Supplementary Note: Sequential mutations in a nanobody against a Burkholderiales nucleotidyltransferase domain

The binder covers a helical surface of the target, a nucleotidyltransferase domain-containing protein from a Burkholderiales bacterium. One part of this surface runs from L9 to R19 and presents L9, H10, E12, A13, Q16, L17 and R19; the other presents D64, V67 and L68. Leucine, valine and alanine give it a greasy center, with charged and polar groups around it. Structures and outcomes alike are computed, not measured: each verdict reflects how a structure prediction model rates the variant's interface.

Target sequence: MTPSEALNLHREALRQLCRSYGFARPCVFGSVLTHTDTEDSDLDLLVESQDGTTLFTLAGLEQDAQVLTGVRVSVLTPGFLSPKYRDRVMRQAEPL

The binder is a nanobody, numbered sequentially along the chain shown rather than by an antibody scheme.

Starting nanobody sequence: EVQLVESGGGLVQAGGSLRLSCVASGIILSDSPNAWYRQPPGNERDWVATIFGRIPLYADSVKGRFTVSRDNAKNTLYLQMNSLEPEDTATYYCWDNKHDIWGQGTLVTVSS

Here is the predicted structure of the unmutated complex.
Amino acid sequence: MTPSEALNLHREALRQLCRSYGFARPCVFGSVLTHTDTEDSDLDLLVESQDGTTLFTLAGLEQDAQVLTGVRVSVLTPGFLSPKYRDRVMRQAEPL
Amino acid sequence: EVQLVESGGGLVQAGGSLRLSCVASGIILSDSPNAWYRQPPGNERDWVATIFGRIPLYADSVKGRFTVSRDNAKNTLYLQMNSLEPEDTATYYCWDNKHDIWGQGTLVTVSS
Repeated sequence: MTPSEALNLHREALRQLCRSYGFARPCVFGSVLTHTDTEDSDLDLLVESQDGTTLFTLAGLEQDAQVLTGVRVSVLTPGFLSPKYRDRVMRQAEPL
Repeated sequence: EVQLVESGGGLVQAGGSLRLSCVASGIILSDSPNAWYRQPPGNERDWVATIFGRIPLYADSVKGRFTVSRDNAKNTLYLQMNSLEPEDTATYYCWDNKHDIWGQGTLVTVSS
């Protein structure tokens, strides 16, 4: 199953899972948006860092999202991106 | 034999309530996220609610009106539906994530 196929089946449930972690405006980015995703691709999510967000918070969301969608999920915040890539990602990202 | 069997559907007036049940056999529901989906007449199947261990998730269209729960001793998933609207008319399906199995569905018709 590709990340694009997983989104087709699980998009709204995944959005609500992100919200349950306190991330009100989760976005997708990366190969799903360029339609270059394969069965080896991650589903790339972008969330806004909040008070109390830790690496454990993000890892927990990644694991729950993988269980929900059946694909590997990578969850990033803008602060984890280099400034150059951050600008590109922020422009391309679409709401989940 | 592994199966999910939904029950509790029927005809109800707008503003009314129904409780759906989904009994599992051959698997243990608590080992997996479980969900309710619905298929309105002539439309695609839409996500309604998921129970993730003890954490419920809801589609925006049903939040505040529907409650998903699970009784692990009875191996049964429930959907309490309150304040029903005609737009809630659909066949409701139970789904187990881990095994990717569906029930046969139970029809809910909400009349105005």

In the starting model, F52 of CDR2 packs against target D64, V67 and L68, and its neighbor L57 covers Q16 and L17. From CDR1, P33 rests on V67. From CDR3, W95 stacks against H10, while the N97 side chain hydrogen-bonds to the backbone of V67 and L68. Three framework residues complete the contact: W47 lies on E12, A13 and Q16; D60 forms a salt bridge with R19 and hydrogen bonds with Q16 and, through its own backbone, E12, although its charge also sits near that of E12; and K63 hydrogen-bonds to Q16 but lies close to the like charge of R19. Each design below is compared with the running best at that point.

1. Design 1 combines F52G, L57V and Y58F, all in CDR2, and is disfavored by the calculation. The running best remains the starting nanobody. There, F52 covers D64, V67 and L68, L57 covers Q16 and L17, and Y58 makes only slight contact with Q16. The variant has no reliably placed interface, so its new contacts cannot be described. A likely reason is lost apolar surface, since glycine has no side chain and valine is smaller than leucine. The three mutations cannot be separated.

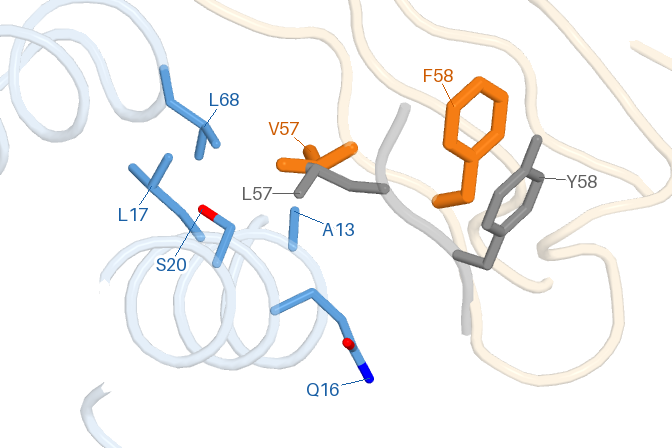
Close-up of L57V and Y58F in CDR2, with the old side chains in gray, the new ones in orange and target residues A13, Q16, L17, S20 and L68 in blue. The close-ups each come from a single predicted structure, whose polar contacts are dashed; the text counts only contacts that most of the models share.

2. Design 2 carries a single mutation, N97P in CDR3, and is predicted to bind more tightly; it becomes the running best. N97 gives up its side-chain hydrogen bonds to the backbone of V67 and L68, and P97 only grazes V67. Elsewhere, framework residue Y37 now packs on L9 and hydrogen-bonds to H10, while F52 gains L17 but loses V67. Proline's rigidity may suit this loop, but the contacts alone do not establish why the exchange pays. Because nothing else changes, the gain belongs to N97P.

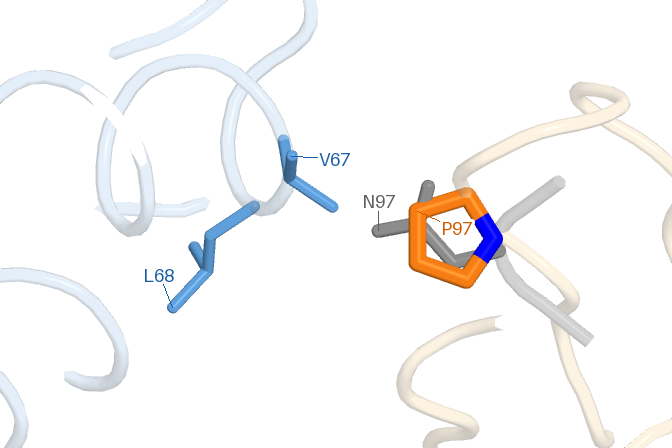
Close-up of N97P in CDR3, with target residues V67 and L68.

3. Design 3 places I28T, S32G and P33N together in CDR1. Its predicted affinity is lower, and design 2 stays the running best. Neither I28 nor S32 has a steady target contact beforehand, whereas P33 packs on V67. The model offers no dependable placement for the new side chains. One plausible cause is the swap of apolar proline for polar asparagine beside a valine, but the other two mutations could contribute as well.

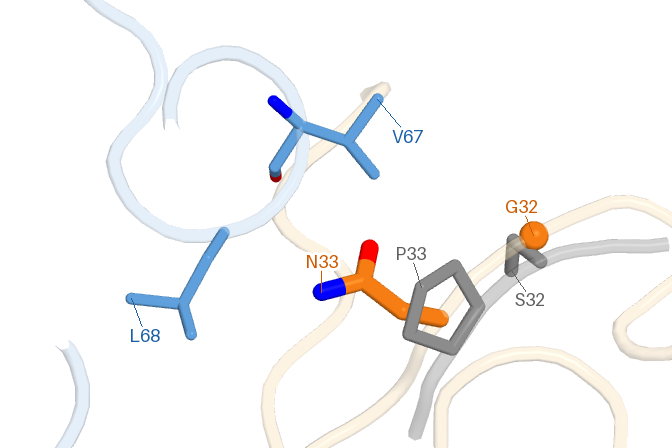
Close-up of P33N and S32G in CDR1, with target residues V67 and L68.

4. Design 4 joins P33D in CDR1, Y58R in CDR2 and W95F in CDR3. The modelled interface deteriorates badly, and the running best is unchanged. Before the mutations, P33 packs on V67, Y58 lightly touches Q16 and W95 stacks on H10; afterwards, none of the three positions can be placed with confidence. Putting a charged aspartate against V67 probably hurts, and phenylalanine offers H10 a smaller aromatic surface than tryptophan. How much each mutation costs remains unknown.

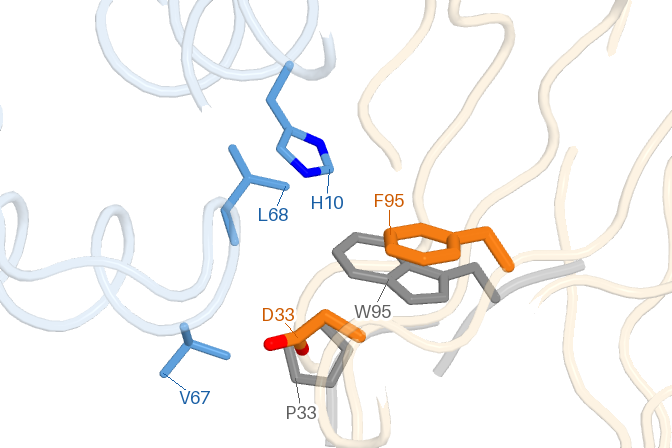
Close-up of W95F and P33D, with target residues H10, V67 and L68.

5. Design 5 pairs P33N in CDR1 with I55V in CDR2 and is predicted to be strongly deleterious, so design 2 is retained. P33 again starts on V67, while I55 has no steady partner on the target. No trustworthy binding pose emerges for the pair. Asparagine's polarity is a poor match for V67, which may explain part of the loss; the milder I55V, which only trims an apolar side chain, cannot be excluded as a contributor.

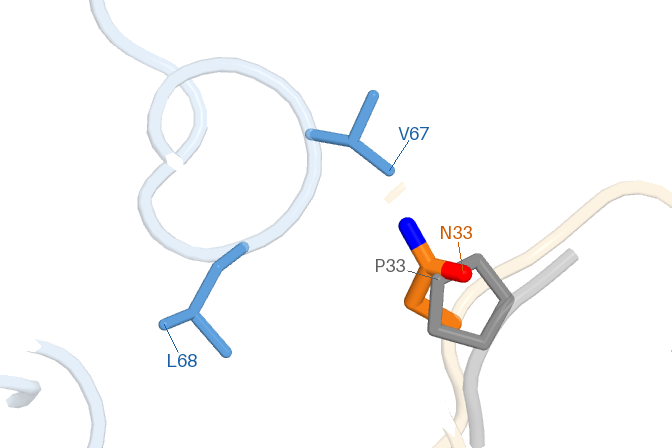
Close-up of P33N in CDR1, with target residues V67 and L68.

6. Design 6 changes three consecutive CDR2 residues, L57F, Y58S and A59Y, and is heavily disfavored by the calculation. Design 2 still leads. In it, L57 packs on L17, Y58 makes marginal contact with Q16 and A59 just reaches E12. The variant's interface is not resolved with any confidence. Two of the new side chains are much bulkier than those they replace, so crowding against the target helix is a reasonable suspicion, though Y58S also removes an aromatic ring.

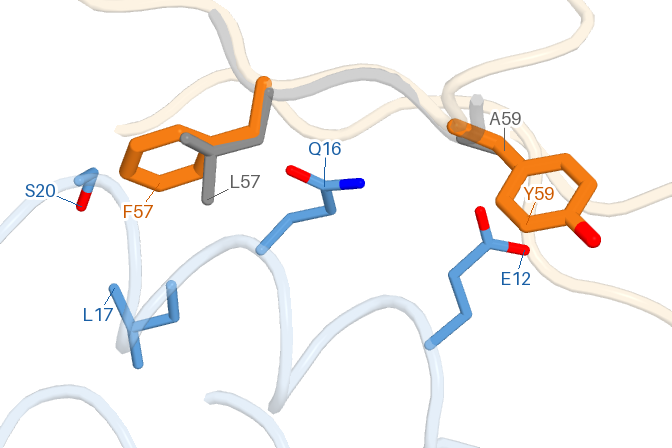
Close-up of L57F and A59Y laid onto the earlier design's pose, with target residues E12, Q16, L17 and S20.

7. Design 7 introduces F52I, G53R and A59L in CDR2. The calculation favors it, and it becomes the running best. I52 keeps the contacts F52 had with L17, D64 and L68; R53 gains a salt bridge with D64; L59, like A59, only brushes E12. The binder also shifts: P33 adds L68, W95 adds L9, and Y37 exchanges its earlier contacts with L9 and H10 for a side-chain hydrogen bond to the backbone of L9. D60 loses its backbone hydrogen bond to E12. Arginine's positive charge suits D64, which may help, but the gain belongs to the set.

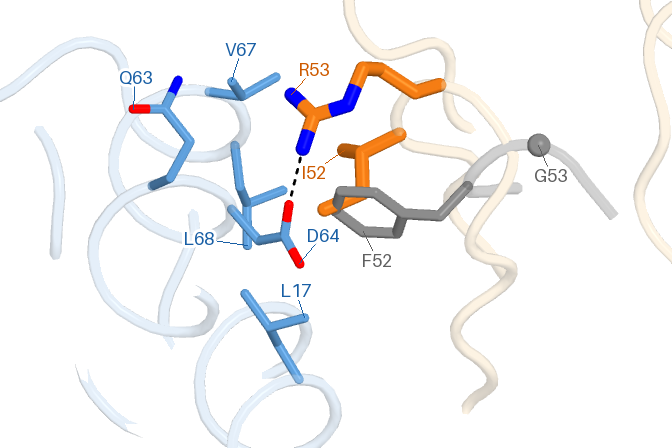
Close-up of F52I and G53R in CDR2, with target residues L17, Q63, D64, V67 and L68.

8. Design 8 tests I52V, L57F and Y58W, again all in CDR2, and is predicted to bind far more weakly. Design 7 is kept. I52 packs on L17, D64 and L68 in that design, L57 on Q16 and L17, and Y58 scarcely meets Q16. None of these contacts can be traced in the variant, whose pose is unreliable. The likeliest inference is a mismatch of size, with too little side chain at 52 and too much at 57 and 58, but the mutations are not tested apart.

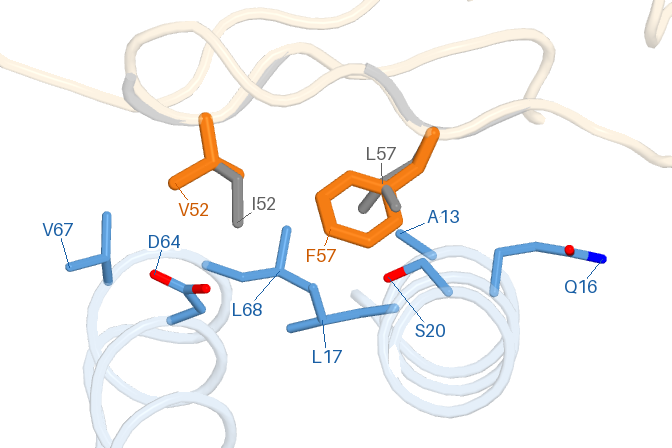
Close-up of L57F and I52V laid onto the earlier design's pose, with target residues A13, Q16, L17, S20, D64, V67 and L68.

9. Design 9 combines P33L in CDR1 with P97H in CDR3. Predicted affinity is much lower, and design 7 remains in place. The two prolines being replaced both touch the target, P33 on V67 and L68 and P97 on H10. Their successors have no confidently modelled position. Leucine is as apolar as proline, so polarity cannot explain a problem at 33; the loss of proline's rigidity at both sites is one possibility. The contacts do not settle the matter.

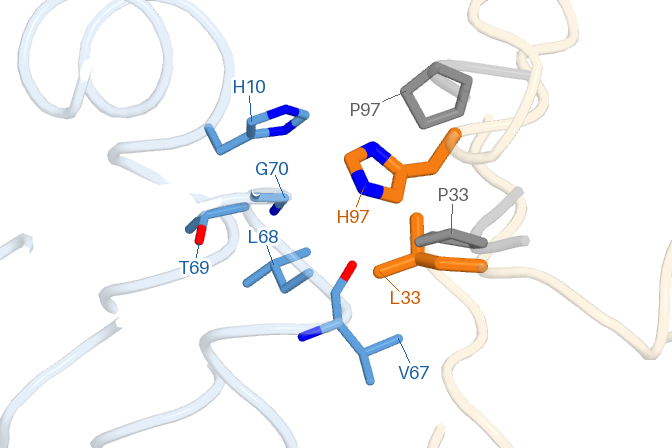
Close-up of P97H and P33L, with target residues H10, V67, L68, T69 and G70.

10. Design 10 makes I52F and P56E in CDR2, restoring the original phenylalanine at 52. It is predicted to be beneficial and becomes the running best. F52 holds L17, D64 and L68 as I52 did, and adds V67. I55 now packs on L17 and D64, while R53 loses its salt bridge with D64. Position 56 has no steady target contact before or after. The larger aromatic surface at 52 plausibly accounts for some of the improvement, but P56E changes alongside it and may matter too.

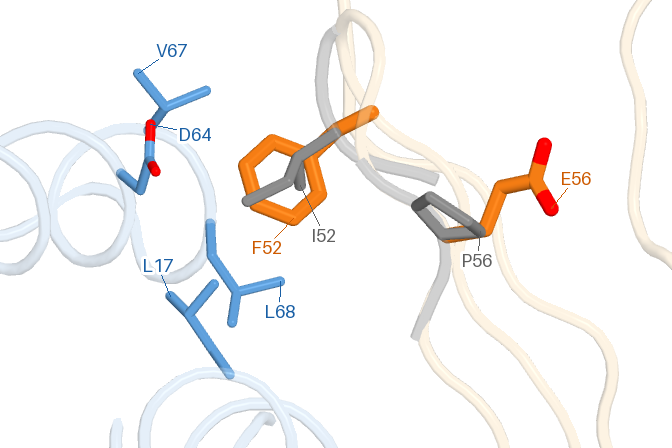
Close-up of I52F and P56E in CDR2, with target residues L17, D64, V67 and L68.

11. Design 11 is the lone mutation T50W in CDR2, and the modelled interface deteriorates severely. Design 10 is unaffected as the running best. T50 is a small residue that lightly touches A13 and L68. With tryptophan in its place, the model no longer finds a dependable pose. The simplest inference is that this spot is too tight for so large a side chain. Here the loss can be assigned to one mutation.

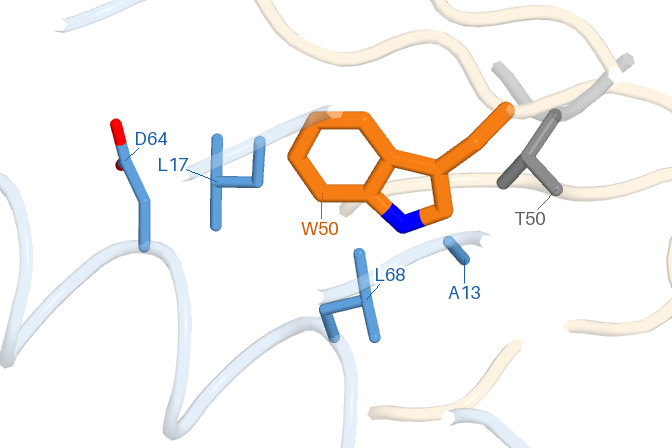
Close-up of T50W in CDR2, with target residues A13, L17, D64 and L68.

12. Design 12 brings together F52W and L57V in CDR2 and is strongly disfavored by the calculation; design 10 stands. F52 spans L17, D64, V67 and L68, and L57 covers A13, Q16 and L17, so both mutations fall on well-buried anchors. The variant's contacts cannot be assigned with confidence. Tryptophan may be too large where phenylalanine fits, and valine too short where leucine reaches, but either change could be responsible.

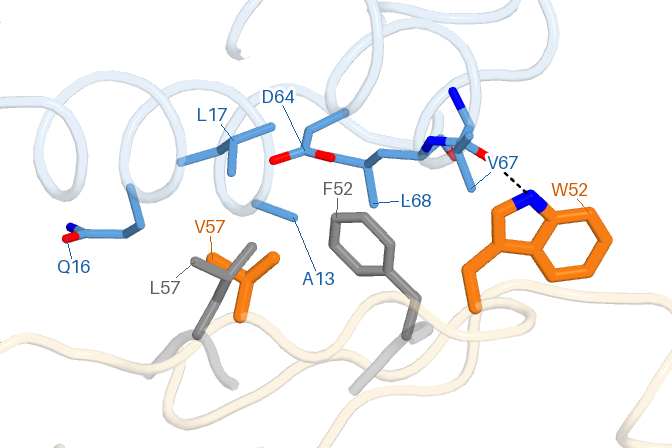
Close-up of L57V and F52W in CDR2, with target residues A13, Q16, L17, D64, V67 and L68.

13. Design 13 joins F52Y and I55R in CDR2 with W95L in CDR3, and is predicted to bind far more weakly, leaving design 10 in the lead. This time the new contacts are visible. Y52 keeps D64 and V67 but loses L17 and L68. R55 trades packing on L17 for a hydrogen bond to S20, packing on Y21 and a salt bridge with D64. L95 retains only a faint touch on L9 and loses H10. P33 gains V67, while L57 loses A13. Apparently the added polar contacts do not repay the lost apolar and aromatic cover.

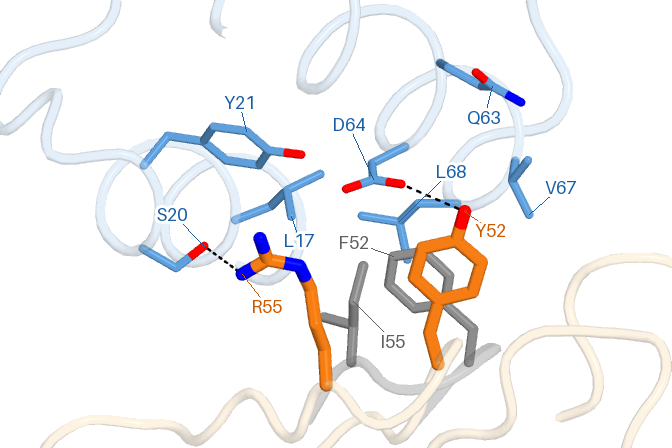
Close-up of F52Y and I55R in CDR2, with target residues L17, S20, Y21, Q63, D64, V67 and L68.

14. Design 14 carries F52G, L57P and Y58D in CDR2. It is predicted to be highly deleterious, and design 10 is not displaced. F52 on L17, D64, V67 and L68, and L57 on A13, Q16 and L17, are replaced by residues with no reliable placement, as is Y58 with its minor contact to Q16. Glycine removes the whole aromatic side chain at 52, a probable major cost, though L57P and Y58D may add their own.

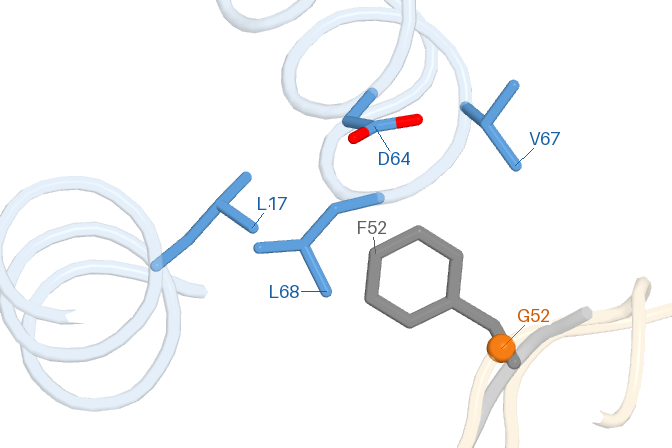
Close-up of F52G laid onto the earlier design's pose, with target residues L17, D64, V67 and L68.

15. Design 15 combines S32G in CDR1 with E56P and L59A in CDR2, and its predicted affinity is lower. Design 10 holds its place. None of the three original residues has a steady target contact, and only A59 gains one, a glancing touch on E12. The pose nevertheless moves: P33 exchanges L68 for V67, F52 loses V67, I55 loses L17, and Y37 packs on L9 and hydrogen-bonds to H10. Reduced apolar cover from F52 and I55 may explain the loss, but which mutation causes the shift is unclear.

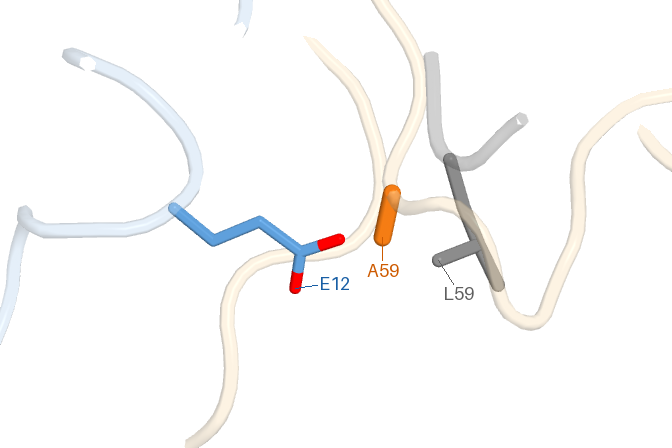
Close-up of L59A in CDR2, with target residue E12.

16. Design 16 makes I28T and S32G in CDR1 and L59A in CDR2, and is favored by the calculation, becoming the running best. All three positions lack a steady target contact both before and after, and the main contacts stay as they were. The benefit must therefore be indirect, and the contacts do not explain it. Design 15 shares S32G and L59A but has E56P instead of I28T, so those two shared mutations do not guarantee a gain.

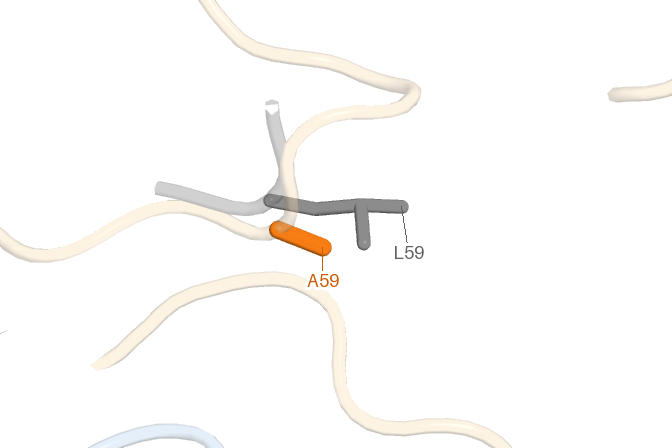
Close-up of L59A in CDR2, where no target residue is close enough to be drawn.

17. Design 17 combines D31E in CDR1 with F52G and Y58H in CDR2. The modelled interface is much worse, and design 16 remains the running best. D31 has no steady target contact, Y58 has only a slight one with Q16, and F52 is the anchor on L17, D64, V67 and L68. No credible arrangement of the mutated residues is obtained. Loss of the phenylalanine side chain is the most economical inference, although the design does not isolate it.

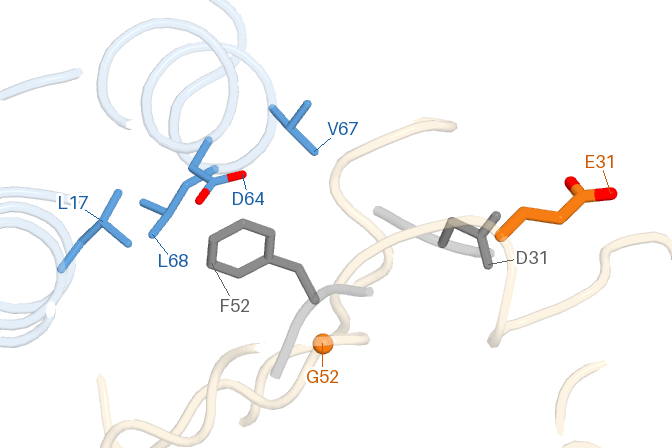
Close-up of F52G and D31E, with target residues L17, D64, V67 and L68.

18. Design 18 changes two neighbors in CDR1, P33N and N34Q, and is predicted to be neutral; design 16 is therefore not replaced. P33 packs on L68, whereas the N33 side chain hydrogen-bonds to the backbone of that same residue. Position 34 has no steady target contact with either side chain. A polar contact seems to stand in for an apolar one at roughly equal value, at least in this background and alongside N34Q.

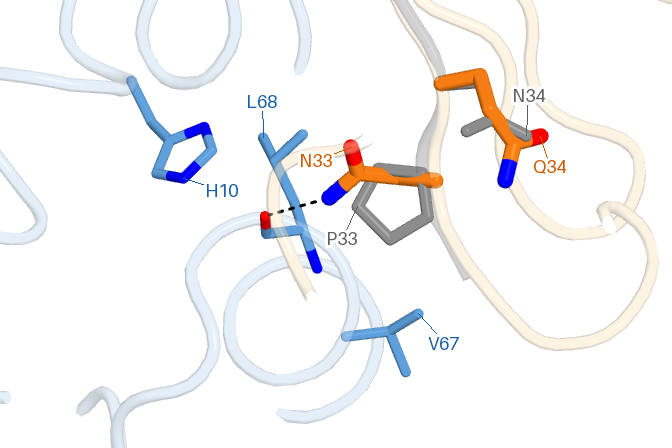
Close-up of P33N and N34Q in CDR1, with target residues H10, V67 and L68.

19. Design 19 combines L57S in CDR2 with W95F and P97S in CDR3, and is strongly disfavored by the calculation, so design 16 is retained. L57 packs on A13, Q16 and L17, W95 on L9 and H10, and P97 on H10. All three contacts are lost from view, as the variant has no dependable pose. Serine is small and polar where leucine gives apolar cover, a likely liability, but the two CDR3 mutations touch the same interface and share the suspicion.

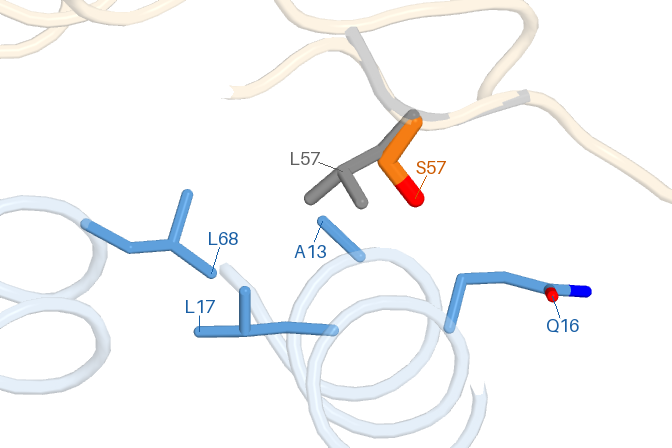
Close-up of L57S laid onto the earlier design's pose, with target residues A13, Q16, L17 and L68.

The overall best is design 16, which differs from the starting nanobody by I28T, S32G, G53R, P56E and N97P. Its predicted affinity is far higher than the start's, and its modelled interface is confident.

Final nanobody sequence: EVQLVESGGGLVQAGGSLRLSCVASGITLSDGPNAWYRQPPGNERDWVATIFRRIELYADSVKGRFTVSRDNAKNTLYLQMNSLEPEDTATYYCWDPKHDIWGQGTLVTVSS

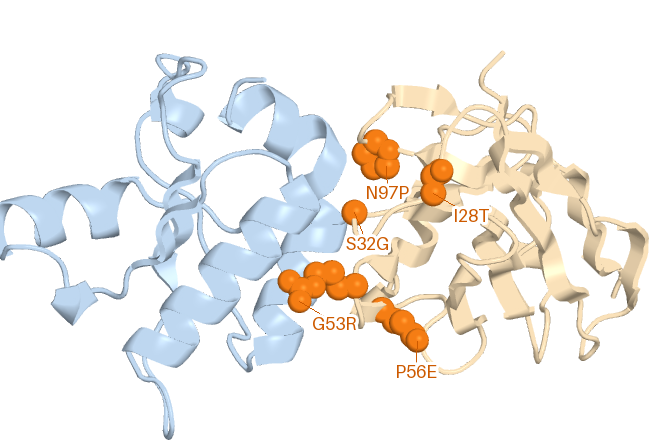
The whole final complex, with the target in pale blue, the binder in pale orange and the side chains that differ from the start shown as orange spheres.

What this target wants from a binder, as far as the predictions favor it, is an apolar and aromatic core with polar contacts at its edge. Position 52 carries much of that core. Phenylalanine is the favored residue there, reaching L17, D64, V67 and L68; isoleucine is tolerated in one improved design, while every set containing glycine, valine, tryptophan or tyrosine loses. Position 57 favors leucine against A13, Q16 and L17, and sets with valine, phenylalanine, proline or serine all fail. At 95, tryptophan covers L9 and H10, and sets with phenylalanine or leucine do poorly. Isoleucine at 55 adds cover on L17 and D64, and neither valine nor arginine appears in a successful set. Most of these losses come from combined mutations, so the case for each residue is consistent rather than proven.

Two single mutations give firmer guidance: proline is preferred to asparagine at 97, and tryptophan should be avoided at 50, where a small residue is favored. Proline is also the safer choice at 33. Asparagine there is neutral in one pairing but accompanies losses in two other sets, as aspartate and leucine do in one each.

Around the core, the unchanged framework residues W47, D60 and K63 meet E12, A13, Q16 and R19, and D60 pairs its negative charge with R19. Y37 adds a hydrogen bond to the backbone of L9. Arginine at 53 can pair with D64, yet the predictions improve further after that salt bridge disappears, so it is not essential. Positions 28, 32, 56 and 59 have little or no direct contact, and their effects depend on the accompanying mutations. The predictions thus favor keeping the apolar anchors intact and exploring such peripheral positions cautiously, rather than exchanging buried surface for new charge.